# Antibody Fv variants against the GGDEF domain of MucR

A histidine projecting from a helix met both antibody chains at this site, which also included hydrophobic strand residues and an acidic patch. The target was the GGDEF domain of MucR, a bifunctional diguanylate cyclase/cyclic di-GMP phosphodiesterase from Pseudomonas aeruginosa. All structures and effects on binding were computed, not measured.

Target sequence: RRFAVLFMDLDGFKAVNDAYGHHLGDLLLIEVAERIRANVRAQDTIARLGGDEFVLLIEAREPADAATLAEKLVKRISQPYQISRHEVRISASIGIALYPGDGQTRHELMINADAAMYHAKDQGRNGYCFFES

Starting Fv: VH: QITLKESGPTLVKPTQTLTLTCSFSGFPPGSGVRRVGWIRQPPGKALEWLALIRSNDDTYHTTSLKTRLTISKDTSKNQVVLTMTNMDPVDTATYYCARIVYPFDGTHYYFDIWGQGTTVTVSS VL: ELVLTQPPSVSAAPGQKVTISCSGSSSSFENYYVSWYQQLPGTAPKLLIYDNDERESGIPDRFSGSKSGTSATLGITGLQTGDEADYYCGTSDSSSGSAVFGGGTELTVL

A model of the two together, with the target as the first chain:
Amino acid sequence: RRFAVLFMDLDGFKAVNDAYGHHLGDLLLIEVAERIRANVRAQDTIARLGGDEFVLLIEAREPADAATLAEKLVKRISQPYQISRHEVRISASIGIALYPGDGQTRHELMINADAAMYHAKDQGRNGYCFFES
Amino acid sequence: QITLKESGPTLVKPTQTLTLTCSFSGFPPGSGVRRVGWIRQPPGKALEWLALIRSNDDTYHTTSLKTRLTISKDTSKNQVVLTMTNMDPVDTATYYCARIVYPFDGTHYYFDIWGQGTTVTVSS
Amino acid sequence: ELVLTQPPSVSAAPGQKVTISCSGSSSSFENYYVSWYQQLPGTAPKLLIYDNDERESGIPDRFSGSKSGTSATLGITGLQTGDEADYYCGTSDSSSGSAVFGGGTELTVL
Repeated sequence: RRFAVLFMDLDGFKAVNDAYGHHLGDLLLIEVAERIRANVRAQDTIARLGGDEFVLLIEAREPADAATLAEKLVKRISQPYQISRHEVRISASIGIALYPGDGQTRHELMINADAAMYHAKDQGRNGYCFFES
Repeated sequence: QITLKESGPTLVKPTQTLTLTCSFSGFPPGSGVRRVGWIRQPPGKALEWLALIRSNDDTYHTTSLKTRLTISKDTSKNQVVLTMTNMDPVDTATYYCARIVYPFDGTHYYFDIWGQGTTVTVSS
Repeated sequence: ELVLTQPPSVSAAPGQKVTISCSGSSSSFENYYVSWYQQLPGTAPKLLIYDNDERESGIPDRFSGSKSGTSATLGITGLQTGDEADYYCGTSDSSSGSAVFGGGTELTVL
């Protein structure tokens, strides 16, 4: 019954679109999605909210389960991408909210994971933060 | 507490451009303006969705008003701005901004926090 | 385009139960999620229910939502005079970005 919500935003995705156009940006998002899928279990839920935002629902018996995955995703997403004839780099900021401690409802968990993600951006991007009330 | 507040002129003349600002306050540290929609309500009538802006600055507009609406975000000021051109008396309404929340699966959204609304009258 | 139809008005005595329906004009509505909003006189709308049946934080459990097929329902039990308001259903589609509201239902507490 315990699970974690990971809210992820790609750092600097707008700059990629501005520099290389939306076609390359779309291809980058496909590659990012594939890296995320390669690092989660088949039963884990991955959703793209639109543009450069992703949400993951994972089973997490303890906070360390979520931290381990977030740390792995931050590292893997930051590795270079070969898109067409370009080498592209991008990073991710991830917020983590834990059920039930960080929210009893879907609404609360999403709001709190999103807030934690913005905190990660404020702390220097390319990293993760747990929600803290 | 997080609050949204609409500001702008309360009276505009036909053909003028309306500019409304939605300002955010009370949000957690590090947070910025993320996802906002605009909804209007003519006097005594139902709510009508107008437009939204996503975190990545993608914008969407109701089809009937698409050519008249522009929505943009100024994250340095924690503001979202709606511009509506060629105003007409039928556009007289209370205009609301509201925060958009997506569920886990991302297929839909809803409006969890609404501003108090600002009434705009379009008259000569 | 999807149209949401609500009864224009409903009424009941204090302490009673009332239901407000929201019907979609297309069978595609079966795949949409419904939210419900309360608008007290002279105020902005307030979220009551999201995802068909989930209560927003701070909303008393006498408010409930359900959805079956092309119809959604807001239920209010233990009706209070302070519940007198307009109620709107709404739905949205993230892929098109669009949202639509029902015409609203005026609840009178007699």

Binder residues are marked HC (heavy chain) or LC (light chain) and numbered sequentially along each chain. Initially, HC Arg34 and HC Arg35 formed salt bridges with target Asp114, the latter also with Glu53, while CDR-H3 and the light chain surrounded the histidine, target His107. Each step modified the parent sequence, meaning the best design so far.

1. HC Pro29Ser was predicted to be neutral. Neither proline nor serine made a lasting target contact from this CDR-H1 position, and the parent sequence was retained.

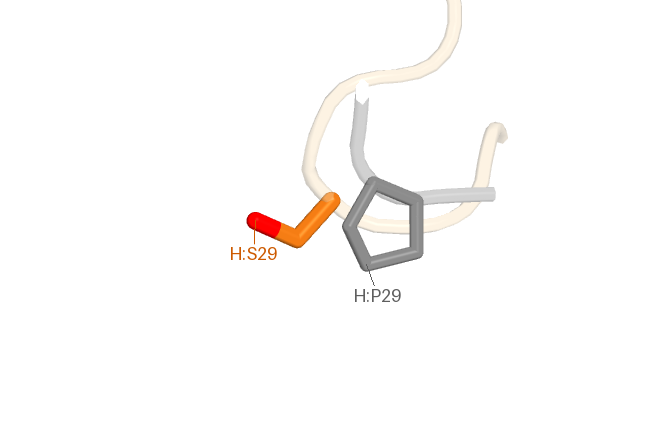
HC Pro29Ser, with the old side chain gray and the new one orange; target residues, blue in close-ups, were too distant to draw. These views use one predicted model apiece and draw its polar contacts as dashes; a bond that most other predictions lack is treated as absent in the text.

2. HC Tyr102Phe/Phe104Met/Tyr110Asn slightly outperformed the parent sequence in silico and was carried forward. In CDR-H3, HC Phe102 still lay against target Leu49, and HC Met104 kept the former ring's partners, target Val5, Leu57, Arg106, Leu109 and Met110. HC Asn110 added a hydrogen bond to target His107, while HC Asp112 lost contact with it. LC Tyr50 also gained contact with target Arg106, and LC Ser57 with target Glu108. No single replacement could be credited.

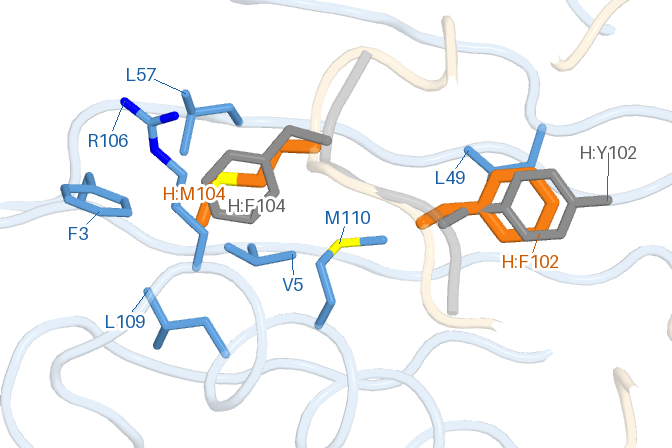
HC Phe104Met and Tyr102Phe among target Val5, Leu49, Leu57, Leu109 and Met110.

3. LC Tyr50Ser was predicted to weaken binding greatly and was discarded. This framework tyrosine had rested against target Arg106 and His107 and hydrogen-bonded to their backbone. Serine was probably too short to do either, although the variant gave no reliable complex to inspect.

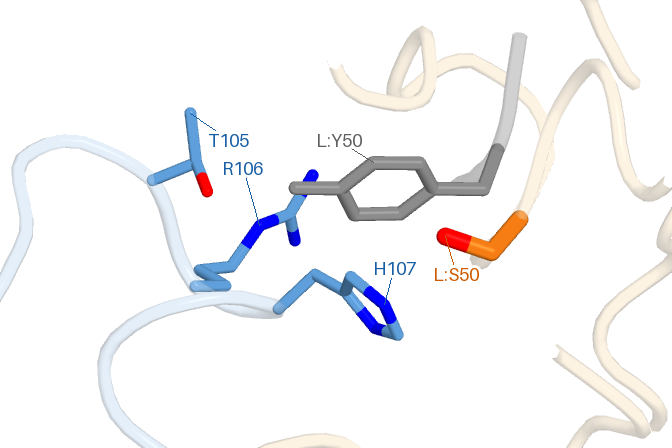
LC Tyr50Ser beside target Thr105, Arg106 and His107.

4. HC Phe102Tyr was expected to hurt binding severely, so phenylalanine stayed. Its ring had contacted target Leu49, whereas the variant could not be placed with confidence. A hydroxyl might be costly beside leucine, but tyrosine had packed there in the starting Fv, suggesting that any penalty depended on the neighboring CDR-H3 residues.

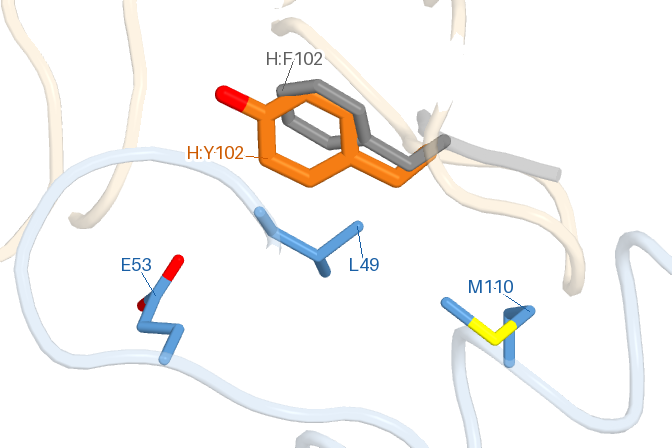
HC Phe102Tyr near target Leu49, Glu53 and Met110.

5. HC Asn56Ile/Val101Gln with LC Glu56Gln underperformed badly in silico and was dropped. HC Asn56 had only grazed target Gly51 and Asp52, HC Val101 had packed against target His107 and Ile111, and LC Glu56 had hydrogen-bonded to that histidine. Lost hydrophobic packing or lost charge could have mattered, but the variant's binding mode was uncertain and the effects were inseparable.

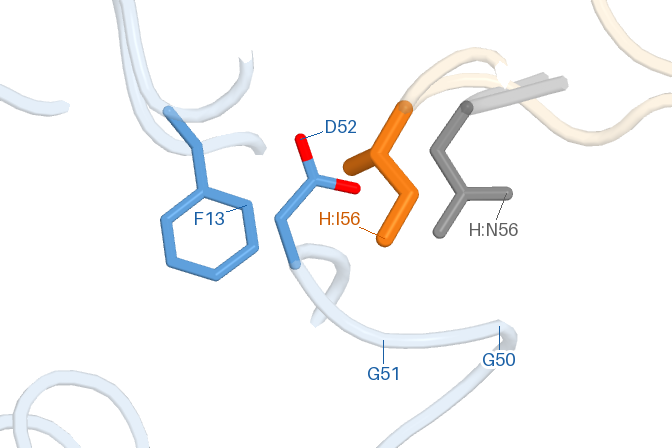
HC Asn56Ile near target Phe13, Gly50, Gly51 and Asp52.

6. LC Tyr50Leu was predicted to be strongly deleterious, and tyrosine was kept. No dependable complex emerged. Together with step 3, this suggested that neither a small hydroxyl side chain nor hydrophobic bulk could replace a ring that both packed against target Arg106 and His107 and carried a hydroxyl to their backbone.

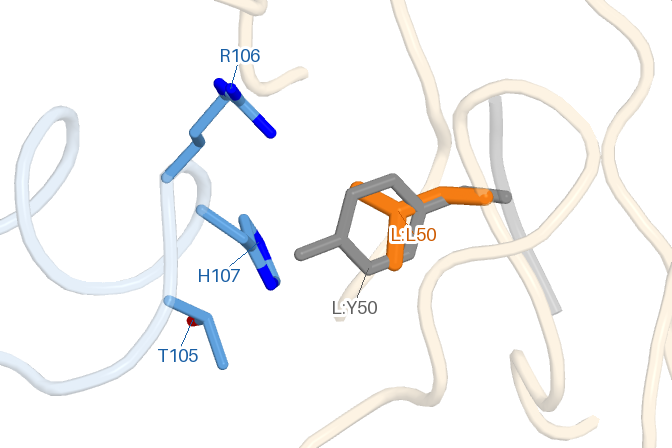
LC Tyr50Leu beside target Thr105, Arg106 and His107.

7. HC Asn56Asp/Phe102Tyr/Asn110Tyr was predicted to diminish binding sharply and was rejected. It introduced negative charge near target Asp52 and removed the amide bonded to target His107, leaving no trustworthy model. The tyrosine at HC 102, unfavorable alone in step 4, might have sufficed to cause the loss.

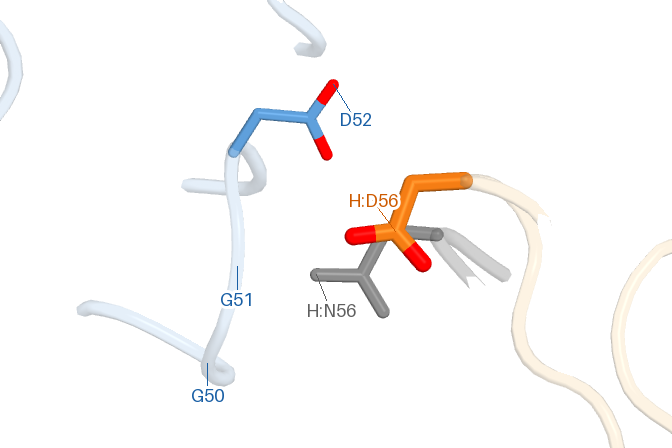
HC Asn56Asp beside target Gly50, Gly51 and Asp52.

8. HC Gly30Leu was expected to help slightly and entered the parent sequence. Glycine had scarcely reached target Tyr118, whereas leucine packed against it, plausibly giving CDR-H1 a little more buried nonpolar surface.

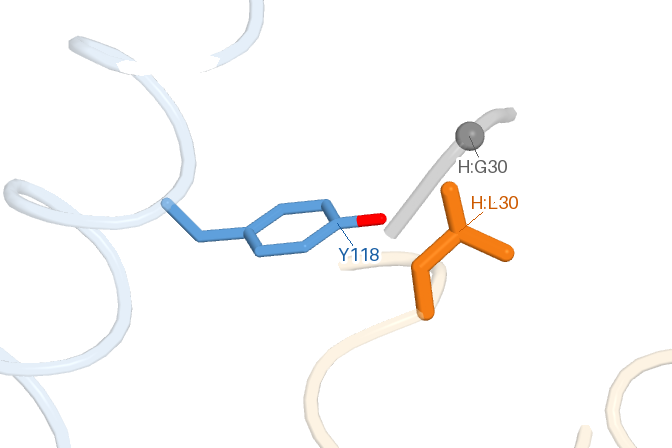
HC Gly30Leu beside target Tyr118, with the old binder superimposed on the new pose.

9. HC Arg99Trp/Met104Tyr with LC Glu54Trp greatly underperformed in silico and was set aside. HC Arg99 had leaned on target Ile111, HC Met104 had occupied the hydrophobic patch, and LC Glu54 had formed a salt bridge with target Arg106. Crowding and loss of that charge pair were plausible causes, but no convincing complex was available to distinguish them.

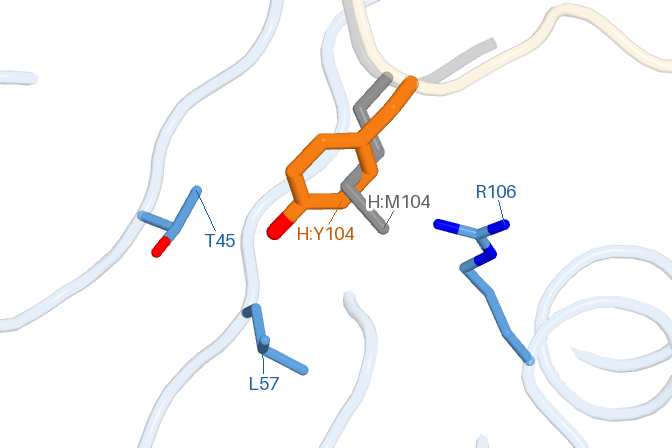
HC Met104Tyr near target Thr45, Leu57 and Arg106, with the old binder superimposed on the new pose.

10. HC Ser55Asn was predicted to be neutral and was not adopted. The CDR-H2 serine had hydrogen-bonded to target Glu53, and the longer asparagine also reached Asp9. Among other shifts, however, HC Arg34 lost salt bridges to target Glu53 and Asp114, so gains and losses may have cancelled.

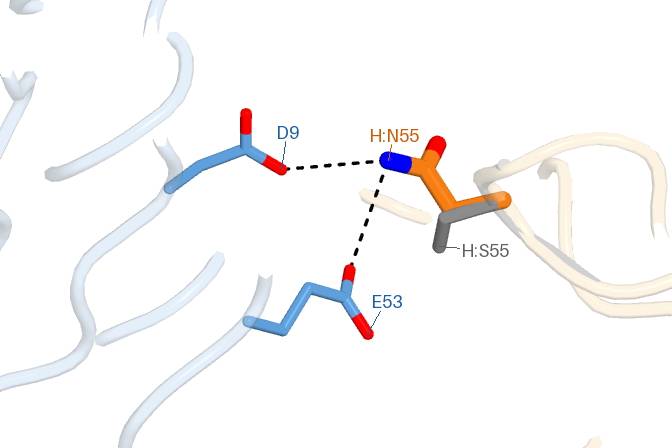
HC Ser55Asn with target Asp9 and Glu53.

11. HC Met104Phe, a return to the starting residue, was predicted to strengthen binding and was kept. Phenylalanine retained methionine's contacts with target Val5, Leu57, Leu109 and Met110 and added Phe3 and Arg106, which methionine had by then ceased to touch. The broad, rigid ring probably filled the space between strands and helix more completely.

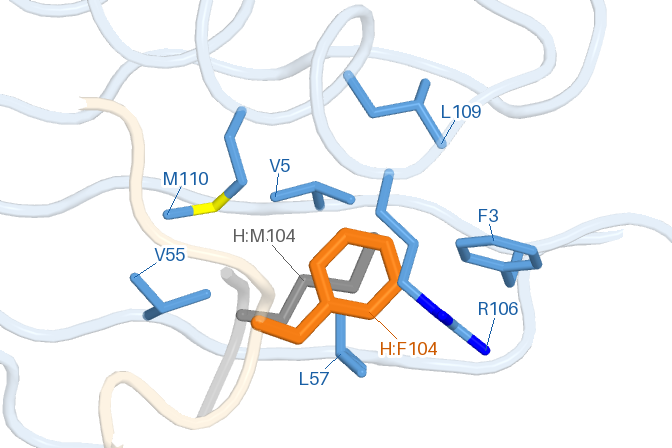
HC Met104Phe among target Phe3, Val5, Leu57, Arg106, Leu109 and Met110.

12. HC Pro103Thr was predicted to boost binding greatly and joined the parent sequence. Proline had only brushed target Met110, and threonine only brushed Leu49 and Met110, so contacts did not explain the gain. Removing proline's backbone constraint may have let CDR-H3 settle more favorably.

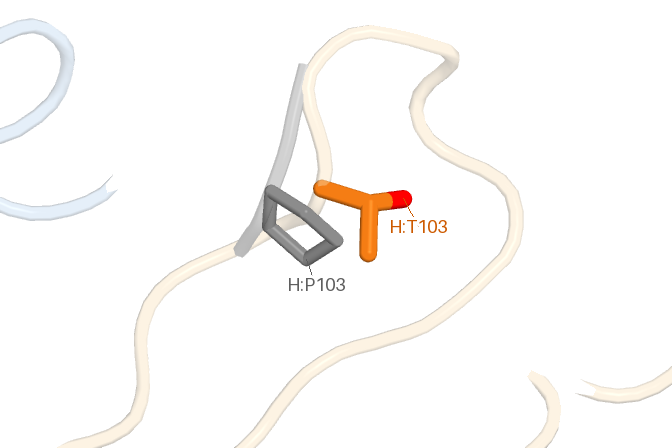
HC Pro103Thr, with no target residue near enough to draw.

13. LC Glu56Tyr was expected to hurt binding severely and was rejected. Ring packing replaced the hydrogen bond from this CDR-L2 position to target His107. HC Asn110 also lost the histidine as HC Asp112 engaged it, and HC Arg99 left target Ile111. The original polar arrangement apparently suited the imidazole better.

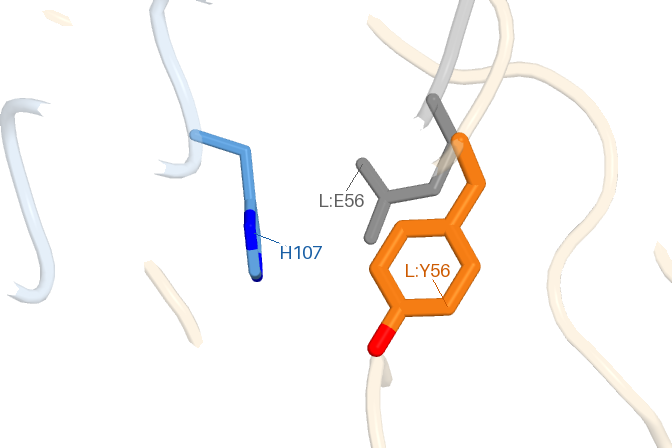
LC Glu56Tyr beside target His107.

14. HC Thr103Met underperformed by a wide margin in silico, so threonine remained. Unlike threonine, methionine packed against target His107, but HC Phe104 lost contact with target Phe3. A long side chain may have displaced the loop, implying that removing proline was not sufficient by itself.

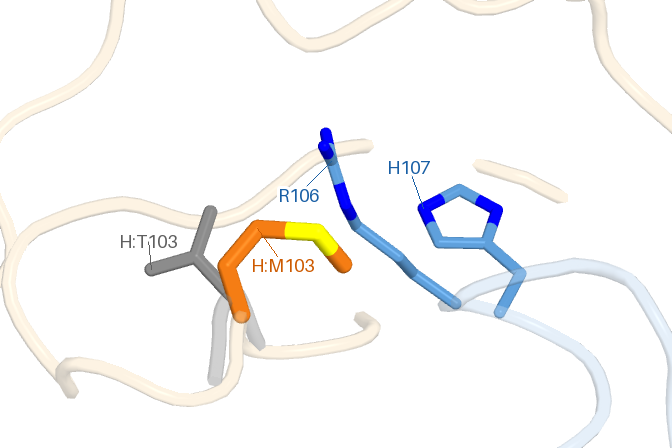
HC Thr103Met near target Arg106 and His107.

15. LC Glu56Leu was predicted to weaken binding and was not kept. Like tyrosine, leucine touched target His107 without a hydrogen bond, and HC Asn110 and HC Arg99 again lost their contacts. Both replacements suggested that packing could not substitute for the carboxylate.

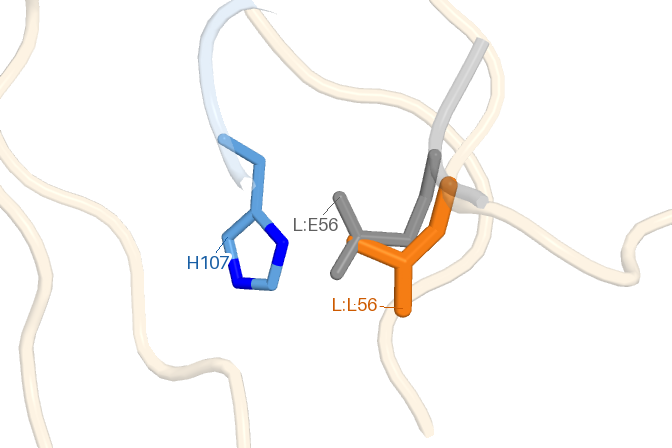
LC Glu56Leu beside target His107.

The best design was the product of step 12, which far outperformed the starting Fv in silico and gave a confidently modelled interface. It carried HC Gly30Leu/Tyr102Phe/Pro103Thr/Tyr110Asn and an unchanged light chain.

Final Fv: VH: QITLKESGPTLVKPTQTLTLTCSFSGFPPLSGVRRVGWIRQPPGKALEWLALIRSNDDTYHTTSLKTRLTISKDTSKNQVVLTMTNMDPVDTATYYCARIVFTFDGTHYNFDIWGQGTTVTVSS VL: ELVLTQPPSVSAAPGQKVTISCSGSSSSFENYYVSWYQQLPGTAPKLLIYDNDERESGIPDRFSGSKSGTSATLGITGLQTGDEADYYCGTSDSSSGSAVFGGGTELTVL

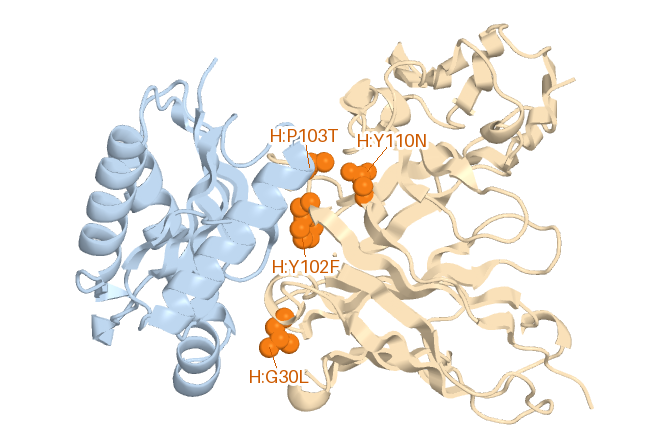
The final complex, with the target pale blue, the binder pale orange and side chains differing from the start as orange spheres.

Overall, the predictions favored phenylalanine at HC 104 for the target's hydrophobic patch and at HC 102 for target Leu49, with a small threonine between them. Around target Arg106 and His107, they favored tyrosine at LC 50 and glutamate at LC 56, accompanied by HC Asn110 and LC Glu54, whose contributions were not isolated. HC Arg34 and HC Arg35, never varied, complemented the acidic patch, and leucine at HC 30 offered a small benefit. The predictions argued against restoring the hydroxyl at HC 102, placing proline or methionine at HC 103, shrinking LC Tyr50, or trading the hydrogen bond of LC Glu56 for packing alone.